Substitutions in a minibinder against bacterial RNA 2'-phosphotransferase

Target, a bacterial RNA 2'-phosphotransferase or one domain of it: MARRHHQIKVNELSRMLVYLLGHRPAEFGVVPSREGFVPVKELLKALHEEPGWCYVRQSHINEVLLGNDRHLFETEGSRIRTLERRWDIHLEEAFLENLPGILLTPVRRRAHPVVLEKGLIPAPGKLLVFTADQSMAKRIGRRQDPDPVLIQVEAEKARREGVLFYAFDTLYLSREVPARYIAGPPVRKAVLKAAAEKEARRIEETRLADAFSAGAFPLDPARDPAPHRKQKGKKPKGWKESARKMRRKRK

Starting binder, 66 residues: QSIYYAYFFGDDGDDDEELDEFLAFLAVVEYYRKNPDPRFARPFGDLARMSDEELREEFLRRYARQ

Co-folded model of the target and the binder:
């Protein structure tokens, strides 16, 4: 009974992987490499968004790869593909017709101001992913940020002025979109101003601490307009001791 | 994995905290460039003259001190 139920689950996962990787990756907001590979980490995030698939982990993928359907798949490092695919990505043939006037691409909240200033920056070997579907854009973005920002791009205008777009099923792909084609949403000026004031105070505190260690000036807490900011919460999230250890090991 | 991490730090990391801190740092420098303020000329003056690559190196130096 338990063995038969387990084998049924393995077979169901195998069929789902064939559908996602081999038939309709765009339906799940997944864009494989030109060779068909998808990082298992990305695959798992996409699966967990589907009802009934939240249980799937690397070990369940491994069971498929050791089972009866193992010949349908190939792995390379931490990436997986199907050997047969019903889709292709044609980067030599830019999409030239009926592009929606506005396309959406999600970014992390922290990237929003940078994107408005510098545009959608190409990652080496990666493509920007666009959709007209707000629900799909949110879905893709939530893989990186619980509350992503949906960047609005004047896609047809950009295409007419030389930006290359490529179709991938229901999705659109591009290598780079200059900032002048970003219609929104805007970043509130007050939020940026407050962040700049906070960082200026932090930089000044660090410089004064370094000067004090060299015997130049004593620290004067009364001159700090927001002395509690140094201890806001227990510790700033990005300053954890474990992160410092990992950074030393990377070096 | 975020596209912006790969752009700024290469493909070997997935430290979301590091990326978010760098993006916040970069956004602040860009804000100062557009809105210079004499009160912040000392903290931001050198940063505002740096390229993005120099800012990444400076950020990593400061982040590693923690």
């Amino acid at each position: 009974m338990a063995r038969r139920h387990h084998q049924i689950k393995v077979n169901e996962l195998s069929r789902m992987l064939v559908y996602l990787l081999g038939h309709r990756p765009a339906e799940f907001g997944v864009v494989p490499s030109r060779e068909g590979f998808v990082p298992v980490k990305e695959l798992l995030k996409a699966l967990h968004e589907e009802p009934g698939w939240c249980y799937v982990r690397q070990s369940h993928i491994n069971e498929v790869l050791l089972g009866n359907d193992r010949h349908l798949f190939e792995t390379e490092g931490s990436r997986i593909r199907t050997l047969e695919r019903r889709w292709d990505i044609h980067l030599e043939e830019a999409f030239l017709e009926n592009l929606p006037g506005i396309l959406l691409t999600p970014v992390r909240r922290r990237a929003h101001p940078v994107v408005l200033e510098k545009g959608l920056i190409p990652a080496p070997g990666k493509l920007l992913v666009f959709t007209a579907d707000q629900s799909m854009a949110k879905r893709i973005g939530r893989r990186q940020d619980p509350d992503p920002v949906l960047i609005q791009v004047e896609a047809e205008k950009a295409r007419r002025e030389g930006v290359l777009f490529y179709a991938f099923d229901t999705l659109y792909l591009s290598r780079e979109v200059p900032a002048r084609y970003i219609a929104g949403p805007p970043v509130r000026k007050a939020v940026l101003k407050a962040a700049a004031e906070k960082e200026a105070r932090r930089i000044e505190e660090t410089r004064l601490a370094d000067a004090f260690s060299a015997g130049a000036f004593p620290l004067d807490p009364a001159r700090d307009p927001a002395p509690h900011r140094k201890q806001k919460g227990k510790k700033p999230k990005g300053w954890k001791e474990s992160a410092r250890k990992m950074r030393r090991k990377r070096k | 994995q975020s596209i912006y991490y790969a752009y700024f730090f290469g493909d070997d990391g997935d430290d979301d905290e590091e990326l978010d801190e760098f993006l916040a740092f970069l956004a602040v420098v860009e804000y100062y460039r557009k809105n210079p303020d004499p009160r912040f000329a000392r903290p931001f003056g050198d940063l505002a003259r740096m390229s993005d690559e120099e800012l990444r190196e400076e950020f990593l130096r400061r982040y590693a001190r923690q």

The site had two main parts. One ran from target Arg108 to Ile121, with charged residues surrounding the nonpolar Pro113 and Val114. The other was a helical face where target Ala195, Ala196 and Ala200 lay beside Glu199 and Ile203. The binder's first helix reached both. All structures and binding outcomes here were computed rather than measured. Each design came from the parent sequence, meaning the best one up to that point.

Design 1 put tyrosine in place of Ala24, which grazed target Arg110 from the first helix, and glutamine in place of Tyr63, which lay against target Arg247 from the third. Through these substitutions, the binder's predicted affinity fell. No reliable pose emerged, so crowding at position 24 and loss of the ring at 63 were only possible explanations.

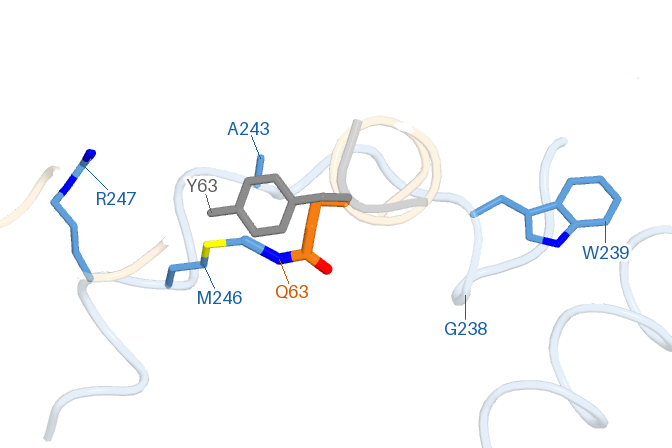
Glutamine in place of Tyr63 near target Trp239 and Arg247, with the old side chain gray, the new one orange and target residues blue. The close-ups each come from a single predicted structure, whose polar contacts are dashed; the discussion ignores those that don't recur across predictions.

Design 2 had tryptophan in place of both Val28, in the first helix, and Phe44, in the second. Both had touched target Ala196 and Glu199, with Phe44 also covering Ala200 and Ile203. This binder was a far weaker predicted hit than the parent sequence. It could not be placed with confidence, perhaps because helices packed closely against alanines leave little room for indole rings.

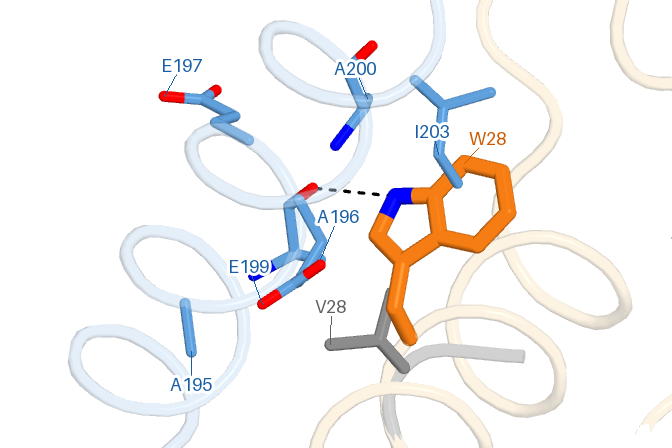
Tryptophan in place of Val28, with target Ala195, Ala196 and Glu199.

Design 3 carried glutamine in place of Tyr7, a loop residue resting on target Ile121, and phenylalanine in place of Glu18, which met target Arg247 from the first helix. With these acquired, the complex was expected to be far less stable. Its geometry was uncertain, though removing an acid near a basic stretch of the target may have contributed.

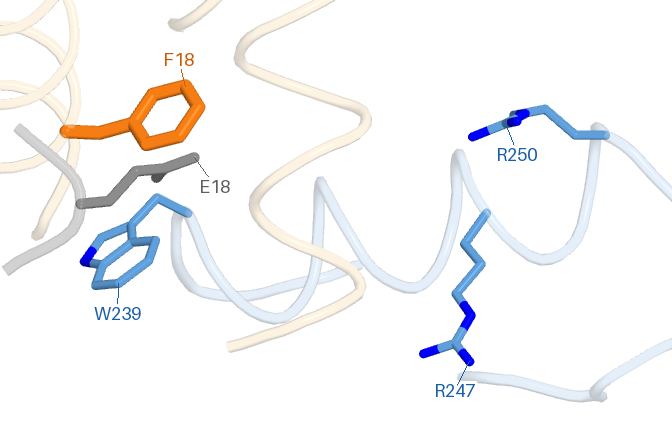
Phenylalanine in place of Glu18, with target Trp239, Arg247 and Arg250.

Design 4 put glutamine in place of Phe9, a loop residue without a consistent partner, and leucine in place of Arg62, which brushed target Ile203 from the third helix. The mutant was predicted to bind far more avidly, and it became the parent sequence. Leu62 settled against Ile203, while Gln9 skimmed target Lys126, Ile140 and Gln144. The binder shifted, bringing its Tyr5, Phe25 and Pro43 onto target Pro124, Glu199 and Glu204, respectively. Binder Tyr7 left target Ile121, and binder Arg42 moved away from the like charge of target Arg207. Better nonpolar packing and less repulsion plausibly helped, but neither substitution could be credited alone.

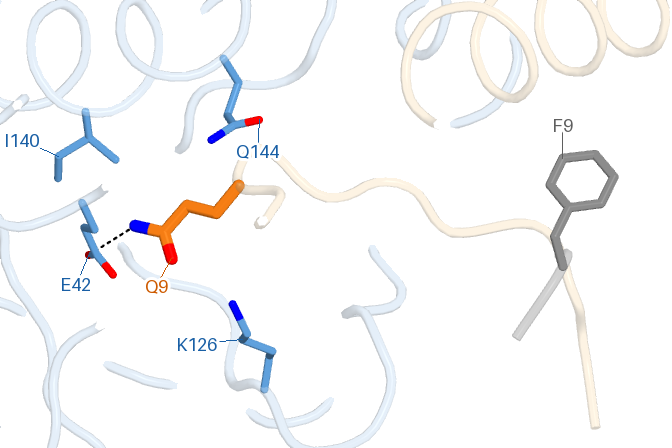
Glutamine in place of Phe9 near target Lys126, Ile140 and Gln144, with the old binder overlaid on the new pose.

Design 5 had alanine in place of Leu19, in light contact with target Arg108, and tyrosine in place of Phe44, which covered target Ala196, Glu199, Ala200 and Ile203. Edited this way, the binder was expected to bind far less strongly. No dependable pose resulted. A hydroxyl is costly to bury without a partner, and a snug site around Phe44 would have fitted the tryptophan result too.

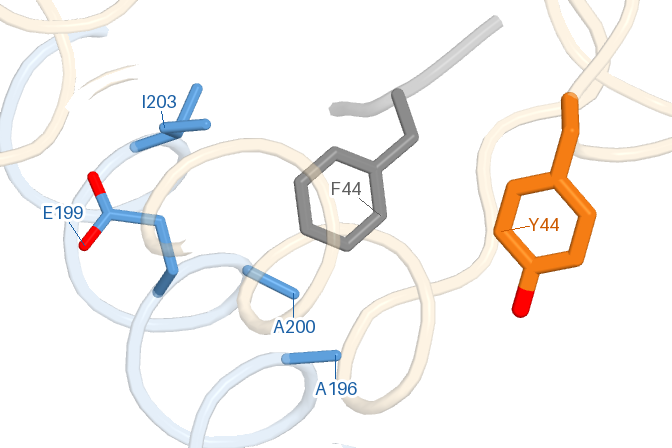
Tyrosine in place of Phe44, overlaid on the parent pose beside target Ala196, Ala200 and Ile203.

Design 6 put tryptophan in place of both Tyr31 and Arg65. Tyr31 had lain along target Lys189, Leu192, Lys193 and Ala196, and Arg65, in the binder's tail, had formed a salt bridge with target Asp210. In predicted binding, the variant was severely impaired. Its contacts were unresolved, and either the larger ring or the lost charge pair could have been responsible.

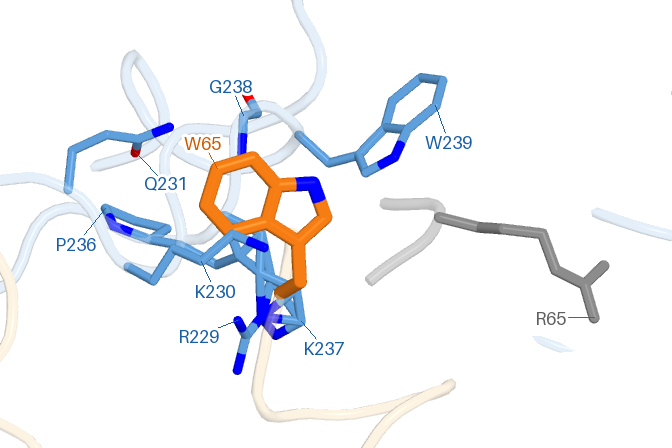
Tryptophan in place of Arg65, overlaid on the parent pose with target Arg229, Lys237 and Trp239.

Design 7 carried phenylalanine in place of Gln9, which had skimmed target Lys126, Ile140 and Gln144, and alanine in place of Arg65, the partner of target Asp210. Through this pair, computed affinity fell sharply, and no convincing pose remained. Since alanine could not keep the salt bridge, the reversal at position 9 did not establish the value of glutamine.

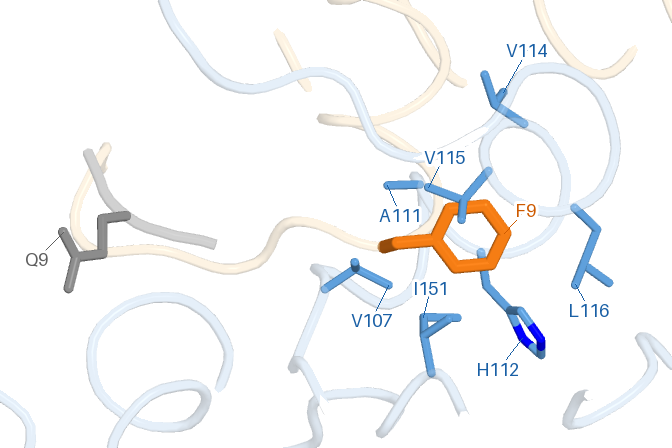
Phenylalanine in place of Gln9, overlaid on the parent pose with target Val107, Ala111 and Val115.

Design 8 had glutamine in place of Tyr4, a loop residue against target Val114 and Lys118, and asparagine in place of Phe25, which met target Glu199 from the first helix. The result was a much weaker predicted hit than the parent sequence. Its placement was unclear, but the smaller polar side chains probably gave up useful aromatic packing.

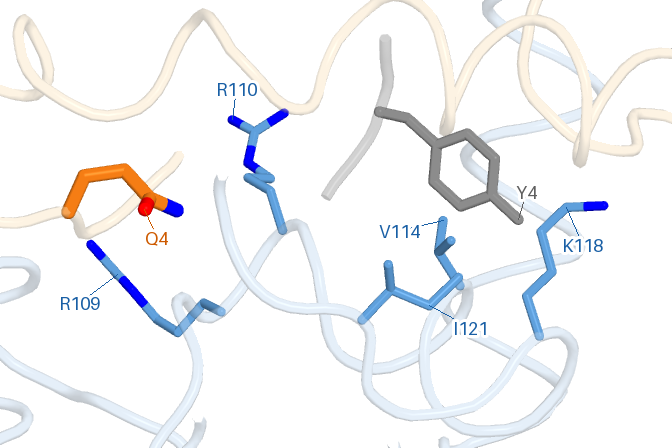
Glutamine in place of Tyr4, overlaid on the parent pose with target Val114, Lys118 and Ile121.

Design 9 put glutamate in place of Asp46, a second-helix residue with no lasting target contact, and arginine in place of Tyr63, which hydrogen-bonded to target Glu199 and leaned on Arg202. Given these changes, the modelled complex was far less stable. It lacked a trustworthy pose, though an arginine facing target Arg202 could have turned packing into repulsion.

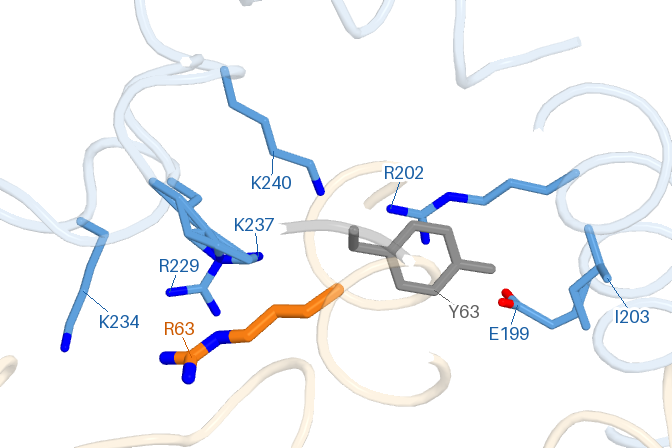
Arginine in place of Tyr63, overlaid on the parent pose with target Glu199 and Arg202.

Design 10 changed two loops, with tryptophan in place of Asp15, which had no regular partner, and glutamate in place of Pro43, which sat on target Ala200, Ile203 and Glu204. The mutant was predicted to bind far less avidly. No clear arrangement was found. Glutamate may have sacrificed proline's compact packing while bringing a like charge toward target Glu204.

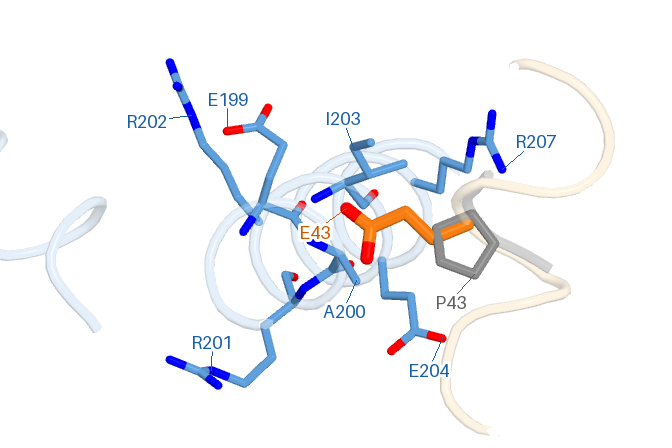
Glutamate in place of Pro43, overlaid on the parent pose with target Ala200, Ile203 and Glu204.

Design 11 had phenylalanine in place of Asp11, a loop residue just reaching target Lys41, and tyrosine in place of Arg65, which paired with target Asp210. So edited, the binder was expected to bind much less strongly, and its pose was undetermined. Tryptophan, alanine and tyrosine at position 65 had all accompanied large losses, suggesting that the charge mattered, although none was tested alone.

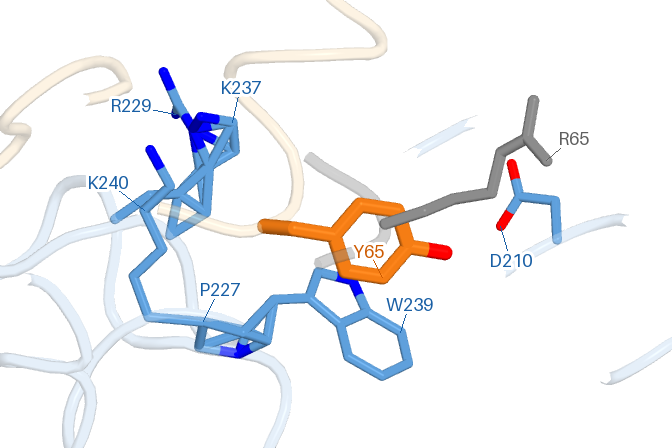
Tyrosine in place of Arg65, overlaid on the parent pose with target Asp210, Arg229 and Trp239.

Design 12 put tyrosine in place of Phe8, which touched target Pro106, and leucine in place of Phe40, which touched target Glu197 and Ala200. Both lay in loops. Binding-wise, the variant was predicted to be improved, and it became the parent sequence. In a shifted pose, Leu40 lay against target Ala196 and Glu197, Tyr8 held no steady contact, and binder Tyr5 left target Ala123 and Pro124. Leucine may have fitted the alanine-rich face better, but the contacts did not clearly explain the gain.

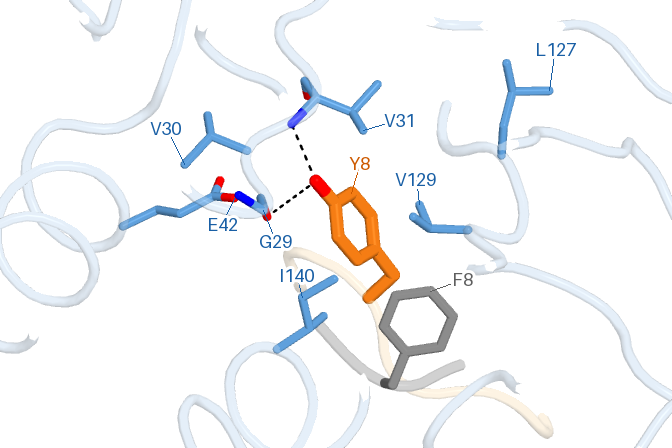
Tyrosine in place of Phe8, with target Val30, Leu127 and Ile140.

Design 13 altered the first helix, with glutamine in place of Glu18, by then against target Trp239, and tyrosine in place of Glu21, which had no stable contact. Through these substitutions, predicted affinity fell. The binder moved, Gln18 found no partner, and Tyr21 only grazed target Arg110, which binder Leu23 no longer packed against. Removing two acids may also have weakened attraction to this basic region.

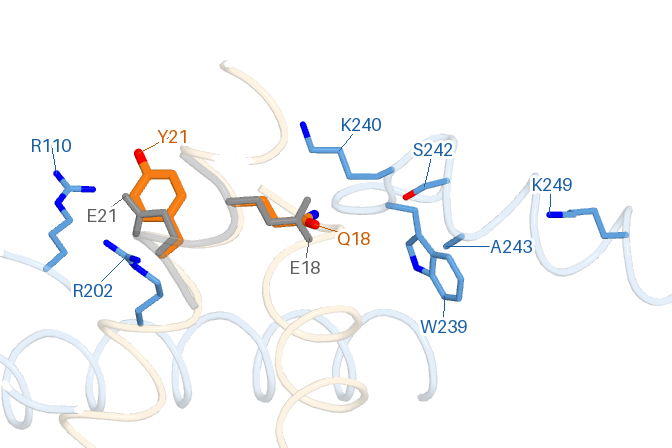
Glutamine in place of Glu18 and tyrosine in place of Glu21, with target Arg110 and Trp239.

Design 14 carried asparagine in place of Tyr5, which covered target Val114, Lys118 and Ile121, and methionine in place of Ala6, whose backbone hydrogen-bonded to that of Ile121. This binder was a comparable predicted hit to the parent sequence, which was kept. Asn5 met target Ala123, and Met6 brushed target Arg108. As the pose shifted, binder Tyr4 and Tyr7 both reached target Ile121, and Tyr7 also covered Val114, so neighboring rings apparently compensated.

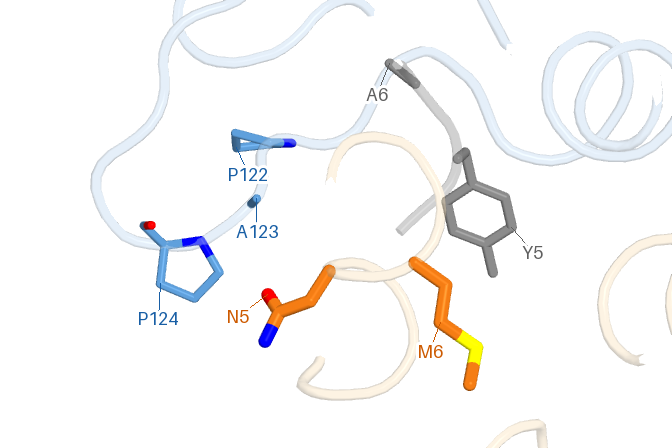
Asparagine in place of Tyr5 and methionine in place of Ala6 near target Pro122, Ala123 and Pro124, with the old binder overlaid on the new pose.

Design 15 put phenylalanine in place of Leu62, then lightly touching target Ile203, Thr206, Arg207 and Lys232, and glutamate in place of Tyr63, the partner of target Glu199 and Arg202. With both acquired, the complex was expected to be far less stable. Phe62 rested on Ile203 and Thr206, Glu63 formed a salt bridge with Arg202, and binder Arg42 and Pro43 gained backbone hydrogen bonds to Arg207. However, the shifted binder lost its Leu26 contact with target Lys118 and its Glu58 salt bridge with Arg207. Those losses, along with tyrosine's hydrogen bond to Glu199, may have outweighed the gains.

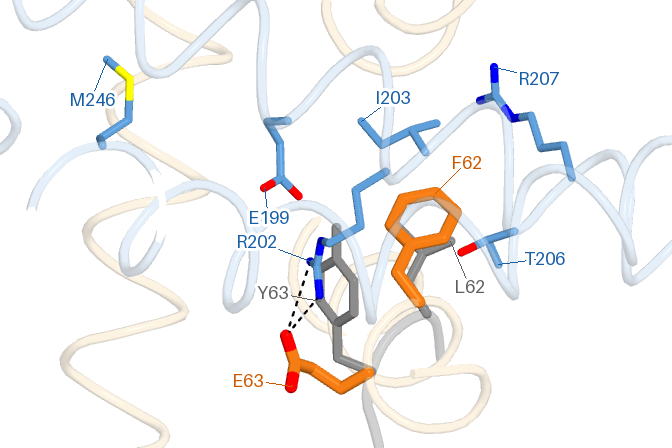
Phenylalanine in place of Leu62 and glutamate in place of Tyr63, with target Glu199, Arg202, Ile203 and Thr206.

Design 12 was the best overall, with far stronger predicted binding than the start. It carried Tyr8, Gln9, Leu40 and Leu62.

Final sequence: QSIYYAYYQGDDGDDDEELDEFLAFLAVVEYYRKNPDPRLARPFGDLARMSDEELREEFLRLYARQ

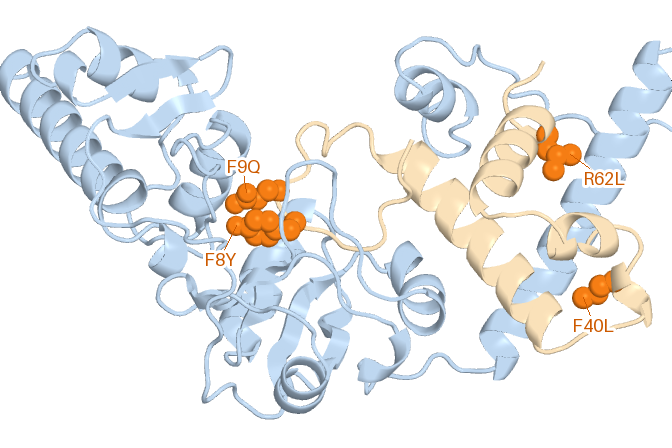
The final complex, with the target pale blue, the binder pale orange and side chains that differ from the start as orange spheres.

The predictions favored close nonpolar packing along the target's alanine-rich helix, supplied by binder Val28, Tyr31, Leu40, Pro43 and Phe44. Nearby, they favored leucine at binder position 62 and tyrosine at 63, which both packed and hydrogen-bonded. The target patch around Val114 and Ile121 suited binder Leu26 and a tyrosine from the N-terminal loop, whose exact position seemed flexible. Complementary charges bordered these surfaces: binder Asp16 and Asp20 with target Arg108, binder Glu30 and Asp52 with target Lys118, binder Glu58 with target Arg207, and binder Arg65 with target Asp210.

Because substitutions came in pairs, lessons about single positions remained inferences. On that basis, the predictions argued against enlarging binder residues 28, 31 or 44, placing a charge at 43 or 63, stripping acids from the first helix, or giving up Arg65.